The nanobody covered a largely helical patch of the ribonuclease P protein component from Bacillota, along with a neighbouring loop near the C-terminus. This surface mixed aromatic and aliphatic side chains with polar and charged ones. All structures and binding effects described here were computed, not measured in a laboratory.

Target sequence: MIIIKNNKEYKSVYNCKDSISDYNIVLFVKKNNLGYNRFGFTAAKKIKLAVKRNIIRRRLKEIVRLNECNLKEGYDFVLMARVNAADSDYKSLEKSFFKLMKKKKMLKGDLNK

Starting nanobody: EVQLVESGGGLVQPGGSLTLSCAASGFISYFSRQAWYRQAPGKKRELVAGINALEETNYMDSVKGRFTISRDNAKNSVYLQMNSLRAEDTAVYYCARHFLGYSGRRISEHWGQGTLVTVSS

Structure prediction before any mutation:
Amino acid sequence: MIIIKNNKEYKSVYNCKDSISDYNIVLFVKKNNLGYNRFGFTAAKKIKLAVKRNIIRRRLKEIVRLNECNLKEGYDFVLMARVNAADSDYKSLEKSFFKLMKKKKMLKGDLNK
Amino acid sequence: EVQLVESGGGLVQPGGSLTLSCAASGFISYFSRQAWYRQAPGKKRELVAGINALEETNYMDSVKGRFTISRDNAKNSVYLQMNSLRAEDTAVYYCARHFLGYSGRRISEHWGQGTLVTVSS
């Protein structure tokens, strides 16, 4: 999993206005021309406790780490945990990730033989 | 730990229909690939039908047009509708779920205990 390290590139994903959200997550997507995907993770400032923000970011990172092979390549993604995500379990967060990626048409179609 | 339980098997006459169900306990990733396999006595286990996370399906040639796989992620269930059954469809049918990691390596694989389908006059 490759992380967006450059703050200017990170903000560029936010500012492209290509986003969707659900109860748990706001997903920002930008094409990058690199031939591979990069990821950013953040949590809403309304999640008051830093330990909770860190736990949620770690869960989102794990979901992406396990599932990025199912995503189309050549995109920068930023995932922002919303305040509701602070009380969501891993299954609920994975469902959100799956649904948002499907709606943005970022999932590969593949039946491994 | 995930447990898969098949149901709906039984004895049916040629030309009849059965619906197989596979219910999962525990966490099943939305990204899992799901499939039905079958094994007749003295034969190798064979893939009958598969369905991916996008609900795209594949079938073995001998069942195309007769069998339909579907999934319901909200109920953690997968189904096999079997129509126009033939004697050659007699087998133990197994539900399987596969989850692949970053490199396409299989991280987990779960199998049910199987349900017997007998097609006989």

Numbering ran sequentially along each chain, without an antibody scheme. In the starting model, the binder's CDR1 lay against the target's helices, CDR2 met target Phe98 and Leu107, and CDR3 reached target Leu66 and Asn67. Each variant was made from the current lead, initially this design, and compared with it.

## Variant 1: p.Leu54Asn

The CDR2 substitution p.Leu54Asn was predicted to destabilize the complex severely. Binder Leu54 had rested against target Leu107, whereas the variant could not be placed reliably. Asparagine is similar in size but polar, so the loss of a hydrophobic contact was a plausible cause.

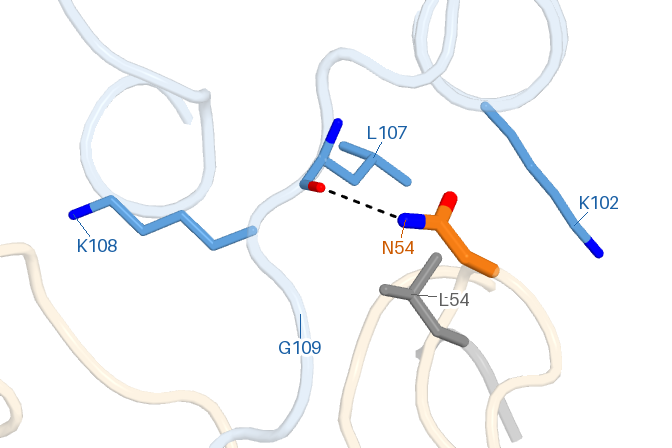
Binder p.Leu54Asn is shown with the old side chain in gray, the new one in orange, and target Lys102, Leu107, Lys108 and Gly109 in blue. These views use one predicted model apiece and draw its polar contacts as dashes; the discussion ignores those that don't recur across predictions.

## Variant 2: p.Leu54Gln and p.Gly101Tyr

Together, p.Leu54Gln and p.Gly101Tyr were predicted to destabilize the complex greatly. Another amide replaced the leucine beside target Leu107, and a bulky ring replaced a CDR3 glycine that had grazed target Leu66 and Cys69. No dependable binding geometry emerged, and either substitution could have been responsible.

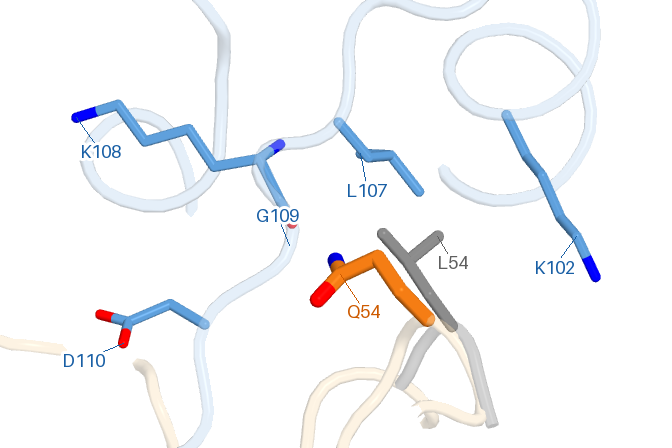
Binder p.Leu54Gln is overlaid on the earlier pose near target Lys102, Leu107 and Asp110.

## Variant 3: p.Leu100Tyr

A large destabilization was predicted for p.Leu100Tyr in CDR3. The leucine had only brushed target Leu66 and Cys69, yet with tyrosine the binder's placement became uncertain. Such marginal contacts did not explain the result.

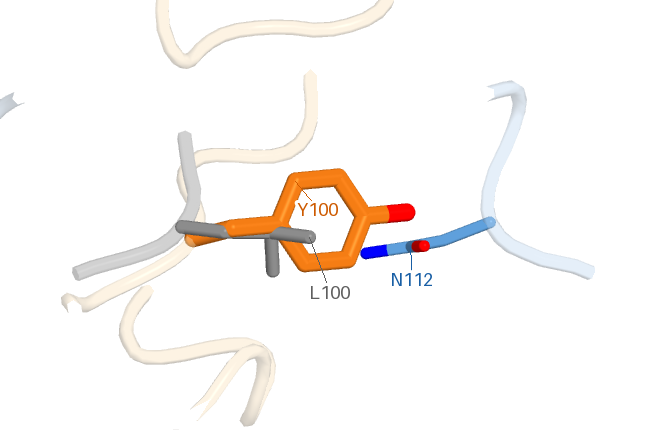
Binder p.Leu100Tyr is superimposed on the earlier pose beside target Asn112.

## Variant 4: p.Tyr102Arg

The CDR3 substitution p.Tyr102Arg was predicted to stabilize the complex and was carried forward. Tyrosine had skimmed target Arg65, Leu66, Glu68 and Cys69, while arginine made only glancing contact with target Met1 and Cys69. A positive charge may have suited the nearby Glu68, although this model showed no salt bridge between them.

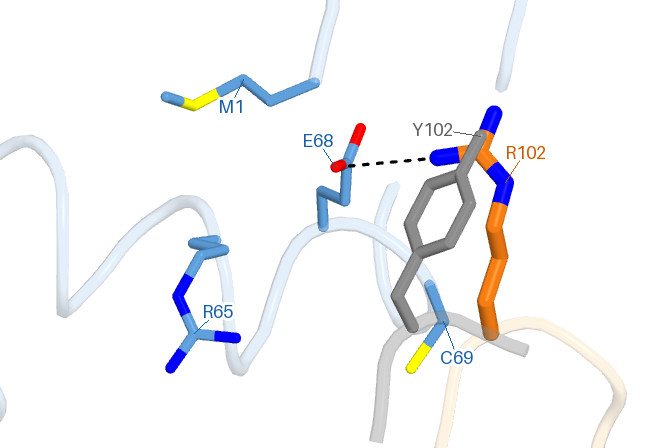
Binder p.Tyr102Arg appears with target Met1, Arg65, Glu68 and Cys69.

## Variant 5: p.Tyr30Leu and p.Arg102Ile

Combining p.Tyr30Leu with p.Arg102Ile was predicted to destabilize the complex. In CDR1, leucine kept the tyrosine's backbone hydrogen bond to target Glu94 and its packing against Lys95 and Phe98. Binder Ile102 settled against target Arg65, replacing arginine's faint contacts with Met1 and Cys69. The lost ring or the lost charge might have mattered, but the contacts gave no clear answer.

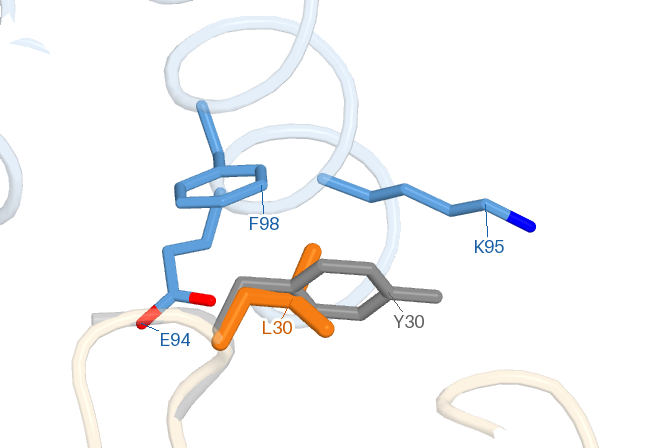
Binder p.Tyr30Leu is shown with target Glu94, Lys95 and Phe98.

## Variant 6: p.Phe31Gln and p.Arg33His

The CDR1 pair p.Phe31Gln and p.Arg33His was predicted to destabilize the complex sharply. In the current lead, Phe31 nestled among target Asn67, Asn70, Glu94, Phe97, Phe98 and Leu107, while binder Arg33 formed a salt bridge with target Asp110 and a hydrogen bond to its backbone. The variant had no credible docking arrangement, perhaps through losing aromatic packing, charge pairing or both.

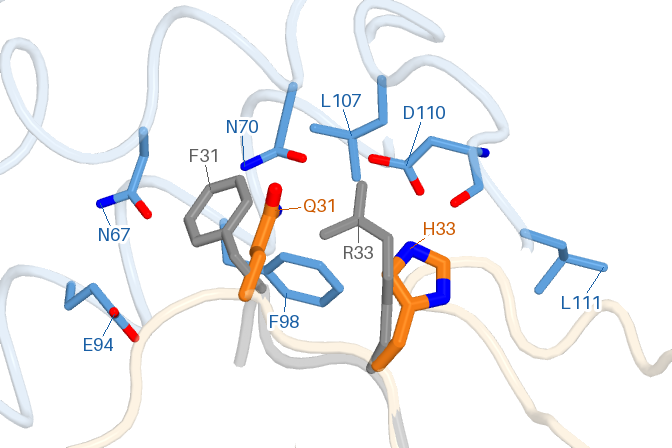
Binder p.Phe31Gln and p.Arg33His are overlaid on the earlier pose near target Asn67, Asn70, Phe98 and Asp110.

## Variant 7: p.Leu54Trp

With p.Leu54Trp, the complex was predicted to be strongly destabilized. Leucine's contact with target Leu107 gave way to an unreliable model. Tryptophan is also hydrophobic, which suggested that size and shape mattered here too.

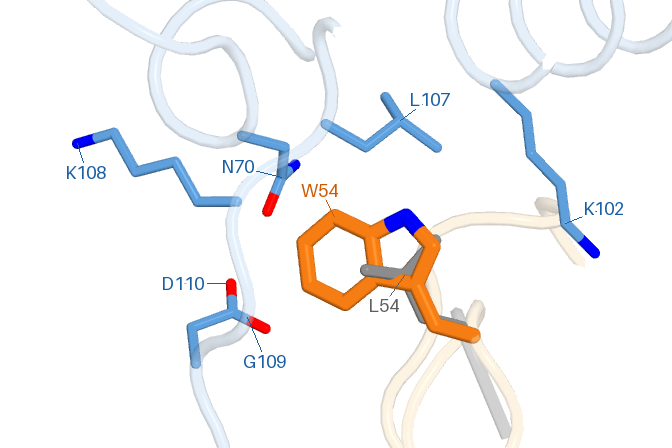
Binder p.Leu54Trp is superimposed on the earlier pose near target Asn70, Lys102 and Leu107.

## Variant 8: p.Gln34Ser and p.Phe99Leu

Introducing p.Gln34Ser and p.Phe99Leu was predicted to stabilize the complex, and both entered the current lead. Neither residue at CDR1 position 34 contacted the target consistently. In CDR3, Phe99 had leaned on target Leu66 and Asn67, whereas leucine scarcely reached Asn67. The contacts did not account for the gain, and neither substitution could be credited alone.

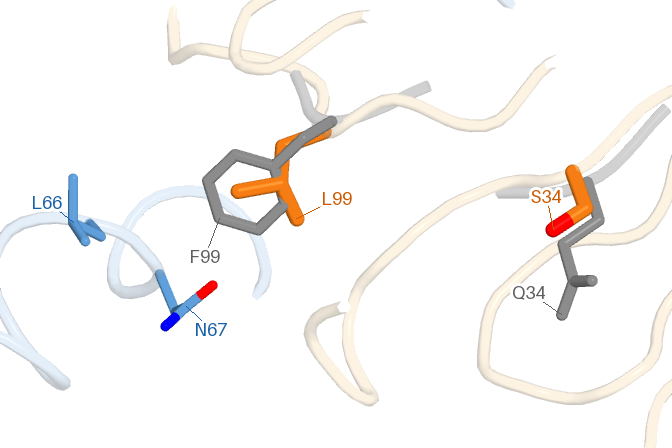
Binder p.Phe99Leu and p.Gln34Ser appear with target Leu66 and Asn67.

## Variant 9: p.Phe27Arg and p.Leu54Asp

Pairing p.Phe27Arg with p.Leu54Asp was predicted to destabilize the complex heavily. Binder Phe27 in CDR1 had lain against target Tyr90, Lys91 and Glu94, and binder Leu54 against target Lys102 and Leu107. The variant's orientation was unresolved. Both substitutions put charges at packing positions, where shedding water would probably be costly.

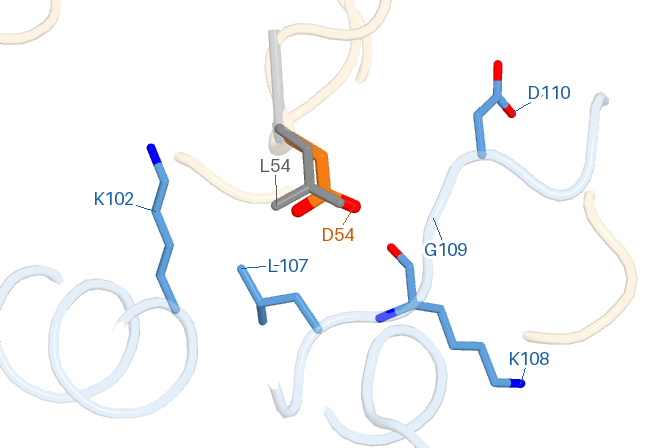
Binder p.Leu54Asp is overlaid on the earlier pose beside target Lys102, Leu107 and Asp110.

## Variant 10: p.Phe31Leu

On its own, p.Phe31Leu was predicted to destabilize the complex. Leucine retained contact with target Asn67, Phe97 and Phe98 but lost Asn70, Glu94 and Leu107. Binder Ala53 also parted from target Phe98. The smaller side chain apparently filled this site less completely than the flat ring.

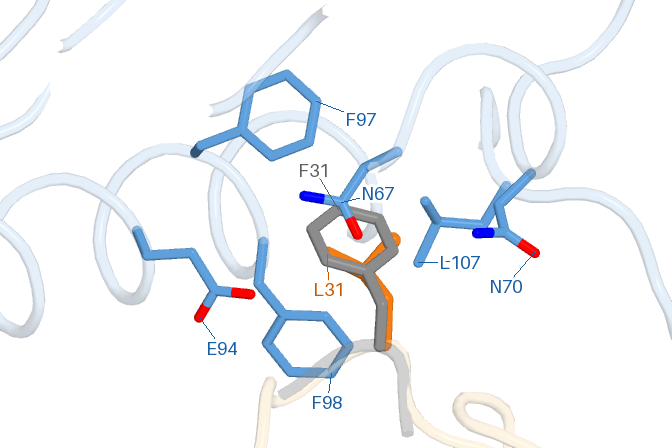
Binder p.Phe31Leu is shown among target Asn67, Asn70, Glu94, Phe97, Phe98 and Leu107.

## Variant 11: p.Ala53His

In CDR2, p.Ala53His was predicted to stabilize the complex and was retained. Histidine preserved alanine's packing against target Phe98 and added a hydrogen bond to the backbone of target Lys108. Its polar ring thus linked helix and loop, which probably outweighed the loss of a salt bridge that the preceding lead had shown between binder Arg102 and target Glu68.

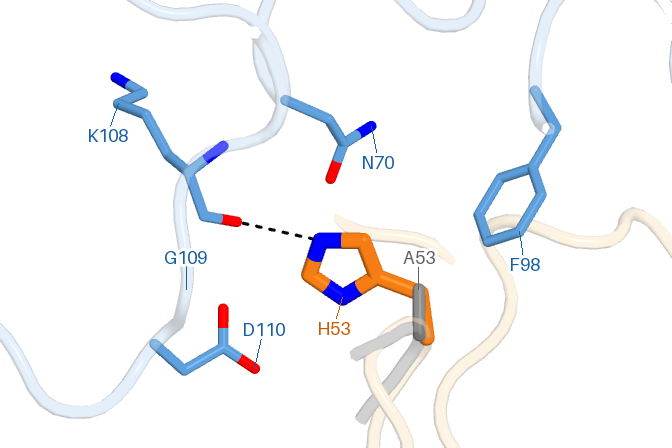
Binder p.Ala53His appears with target Asn70, Phe98, Lys108 and Asp110.

## Variant 12: p.Phe27Lys

Severe destabilization of the complex was predicted for p.Phe27Lys. Phenylalanine had covered target Tyr90, Lys91 and Glu94, while the lysine variant yielded no trustworthy placement. A flexible cation likely made a poor replacement for the ring, particularly beside target Lys91.

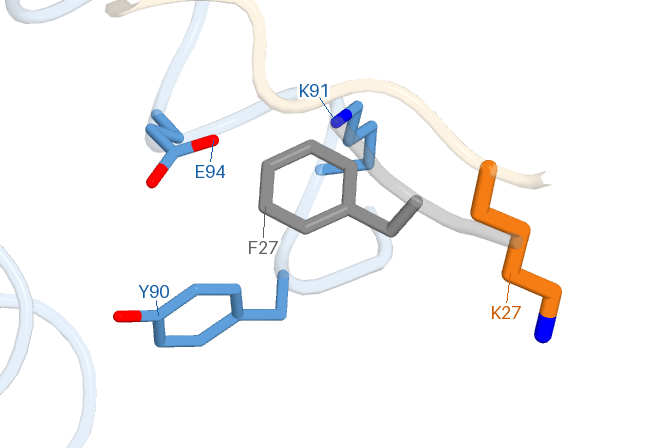
Binder p.Phe27Lys is shown with target Tyr90, Lys91 and Glu94.

## Variant 13: p.Ser29Thr

The CDR1 substitution p.Ser29Thr was predicted to destabilize the complex greatly. Serine had hydrogen-bonded to target Glu94, and although threonine keeps a hydroxyl, the variant could not be positioned with confidence. Its extra methyl group may have crowded the site or turned the hydroxyl away.

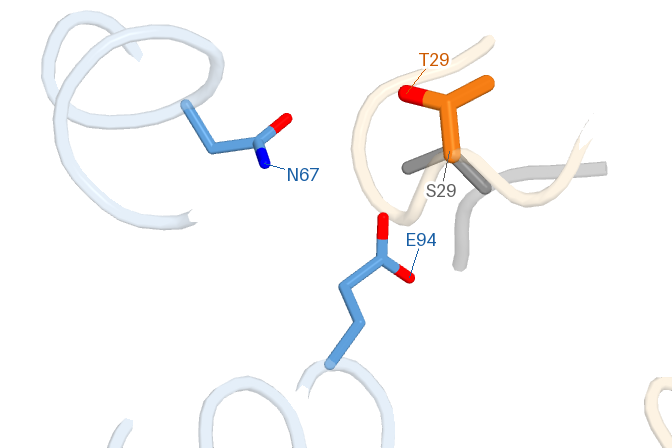
Binder p.Ser29Thr is superimposed on the earlier pose near target Asn67 and Glu94.

## Variant 14: p.Glu56Tyr

For p.Glu56Tyr in CDR2, the prediction was a strongly destabilized complex. Glutamate had rested on target Leu111, and no convincing arrangement was found with tyrosine. The rigid ring may have fitted poorly against the loop, though the original contact did not establish why.

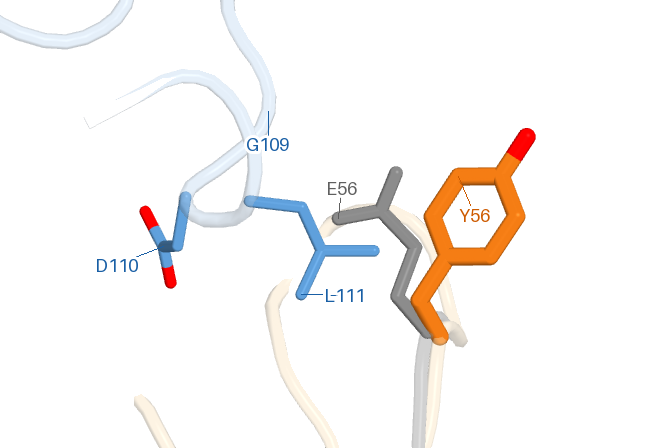
Binder p.Glu56Tyr is overlaid on the earlier pose beside target Gly109, Asp110 and Leu111.

## Variant 15: p.Arg33Asn and p.Gly101Thr

Jointly, p.Arg33Asn and p.Gly101Thr were predicted to destabilize the complex severely. Binder Arg33 had made a hydrogen bond to target Asn70 and a salt bridge with Asp110, while binder Gly101 had grazed target Cys69. The variant's binding mode was uncertain. Short, neutral asparagine could not supply that salt bridge, but threonine might also have constrained CDR3.

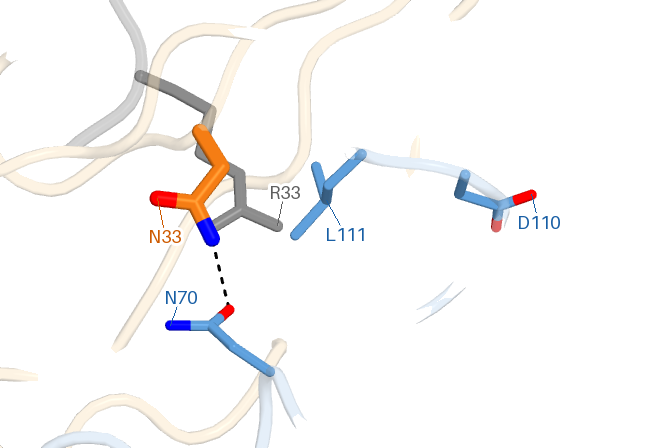
Binder p.Arg33Asn appears with target Asn70, Asp110 and Leu111.

## Variant 16: p.Phe31Ile

The substitution p.Phe31Ile was predicted to destabilize the complex sharply. Isoleucine kept target Asn70 and Phe98 but lost Asn67, Glu94 and Phe97, and the binder shifted. Target Glu94 also lost its packing with binder Phe27 and its hydrogen bonds to Ser29 and the Tyr30 backbone.

Binder Arg33 and Arg102 gained packing against target Asp110 and Cys69, respectively, and binder Glu55 formed a salt bridge with target Lys102, evidently without compensating. Isoleucine branches close to the backbone, which may have disturbed CDR1 more than leucine had.

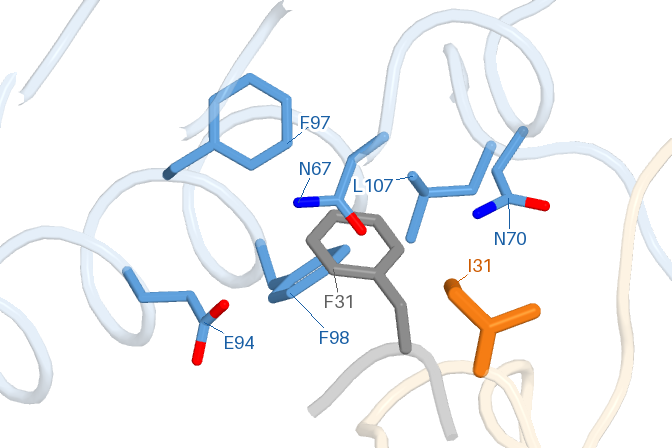
Binder p.Phe31Ile is shown among target Asn67, Asn70, Glu94, Phe97 and Phe98.

## Variant 17: p.Asn52Arg and p.Leu100Gly

A large destabilization was predicted when p.Asn52Arg accompanied p.Leu100Gly. In CDR2, Asn52 had hydrogen-bonded to target Asp110, while binder Leu100 had lightly touched target Cys69 and Asp110. No reliable complex was obtained. Arginine may have been too long, or glycine may have loosened CDR3.

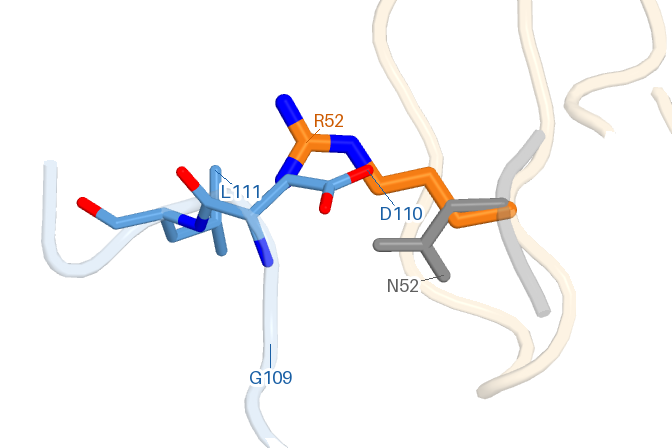
Binder p.Asn52Arg is overlaid on the earlier pose near target Gly109, Asp110 and Leu111.

## The final lead and the target's preferences

Variant 11 ranked best overall. It carried p.Gln34Ser, p.Ala53His, p.Phe99Leu and p.Tyr102Arg, which together were predicted to stabilize the complex greatly relative to the start, with a confidently modelled interface.

Final nanobody: EVQLVESGGGLVQPGGSLTLSCAASGFISYFSRSAWYRQAPGKKRELVAGINHLEETNYMDSVKGRFTISRDNAKNSVYLQMNSLRAEDTAVYYCARHLLGRSGRRISEHWGQGTLVTVSS

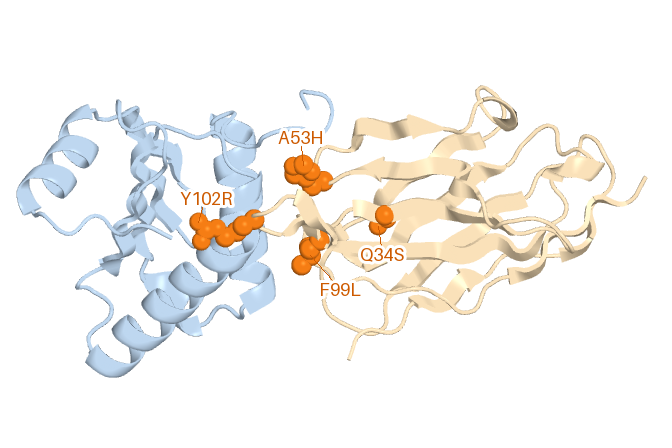
The whole final complex is shown with the target in pale blue, the binder in pale orange and side chains that differ from the start as orange spheres.

On the target's helices, the predictions favored an aromatic CDR1: Phe27 against target Tyr90 and Lys91, Tyr30 against target Lys95 and Phe98, and Phe31 against target Phe97 and Phe98. The binder's small Ser29 and its Tyr30 backbone supplied hydrogen bonds to target Glu94.

Along the target's loop, they favored a polar ring at binder position 53 to reach the Lys108 backbone, leucine at 54 against Leu107, and glutamate over tyrosine at 56 beside Leu111. Binder Arg33 and Asn52 provided polar partners for target Asp110, although neither was varied alone. At the margin, arginine was preferred to tyrosine at binder position 102, while Ser34 and Leu99 were supported only as a pair.

The predictions argued against aliphatic replacements for binder Phe31, positive charge at 27, branching at 29, polar or oversized side chains at 54, and tyrosine at 100.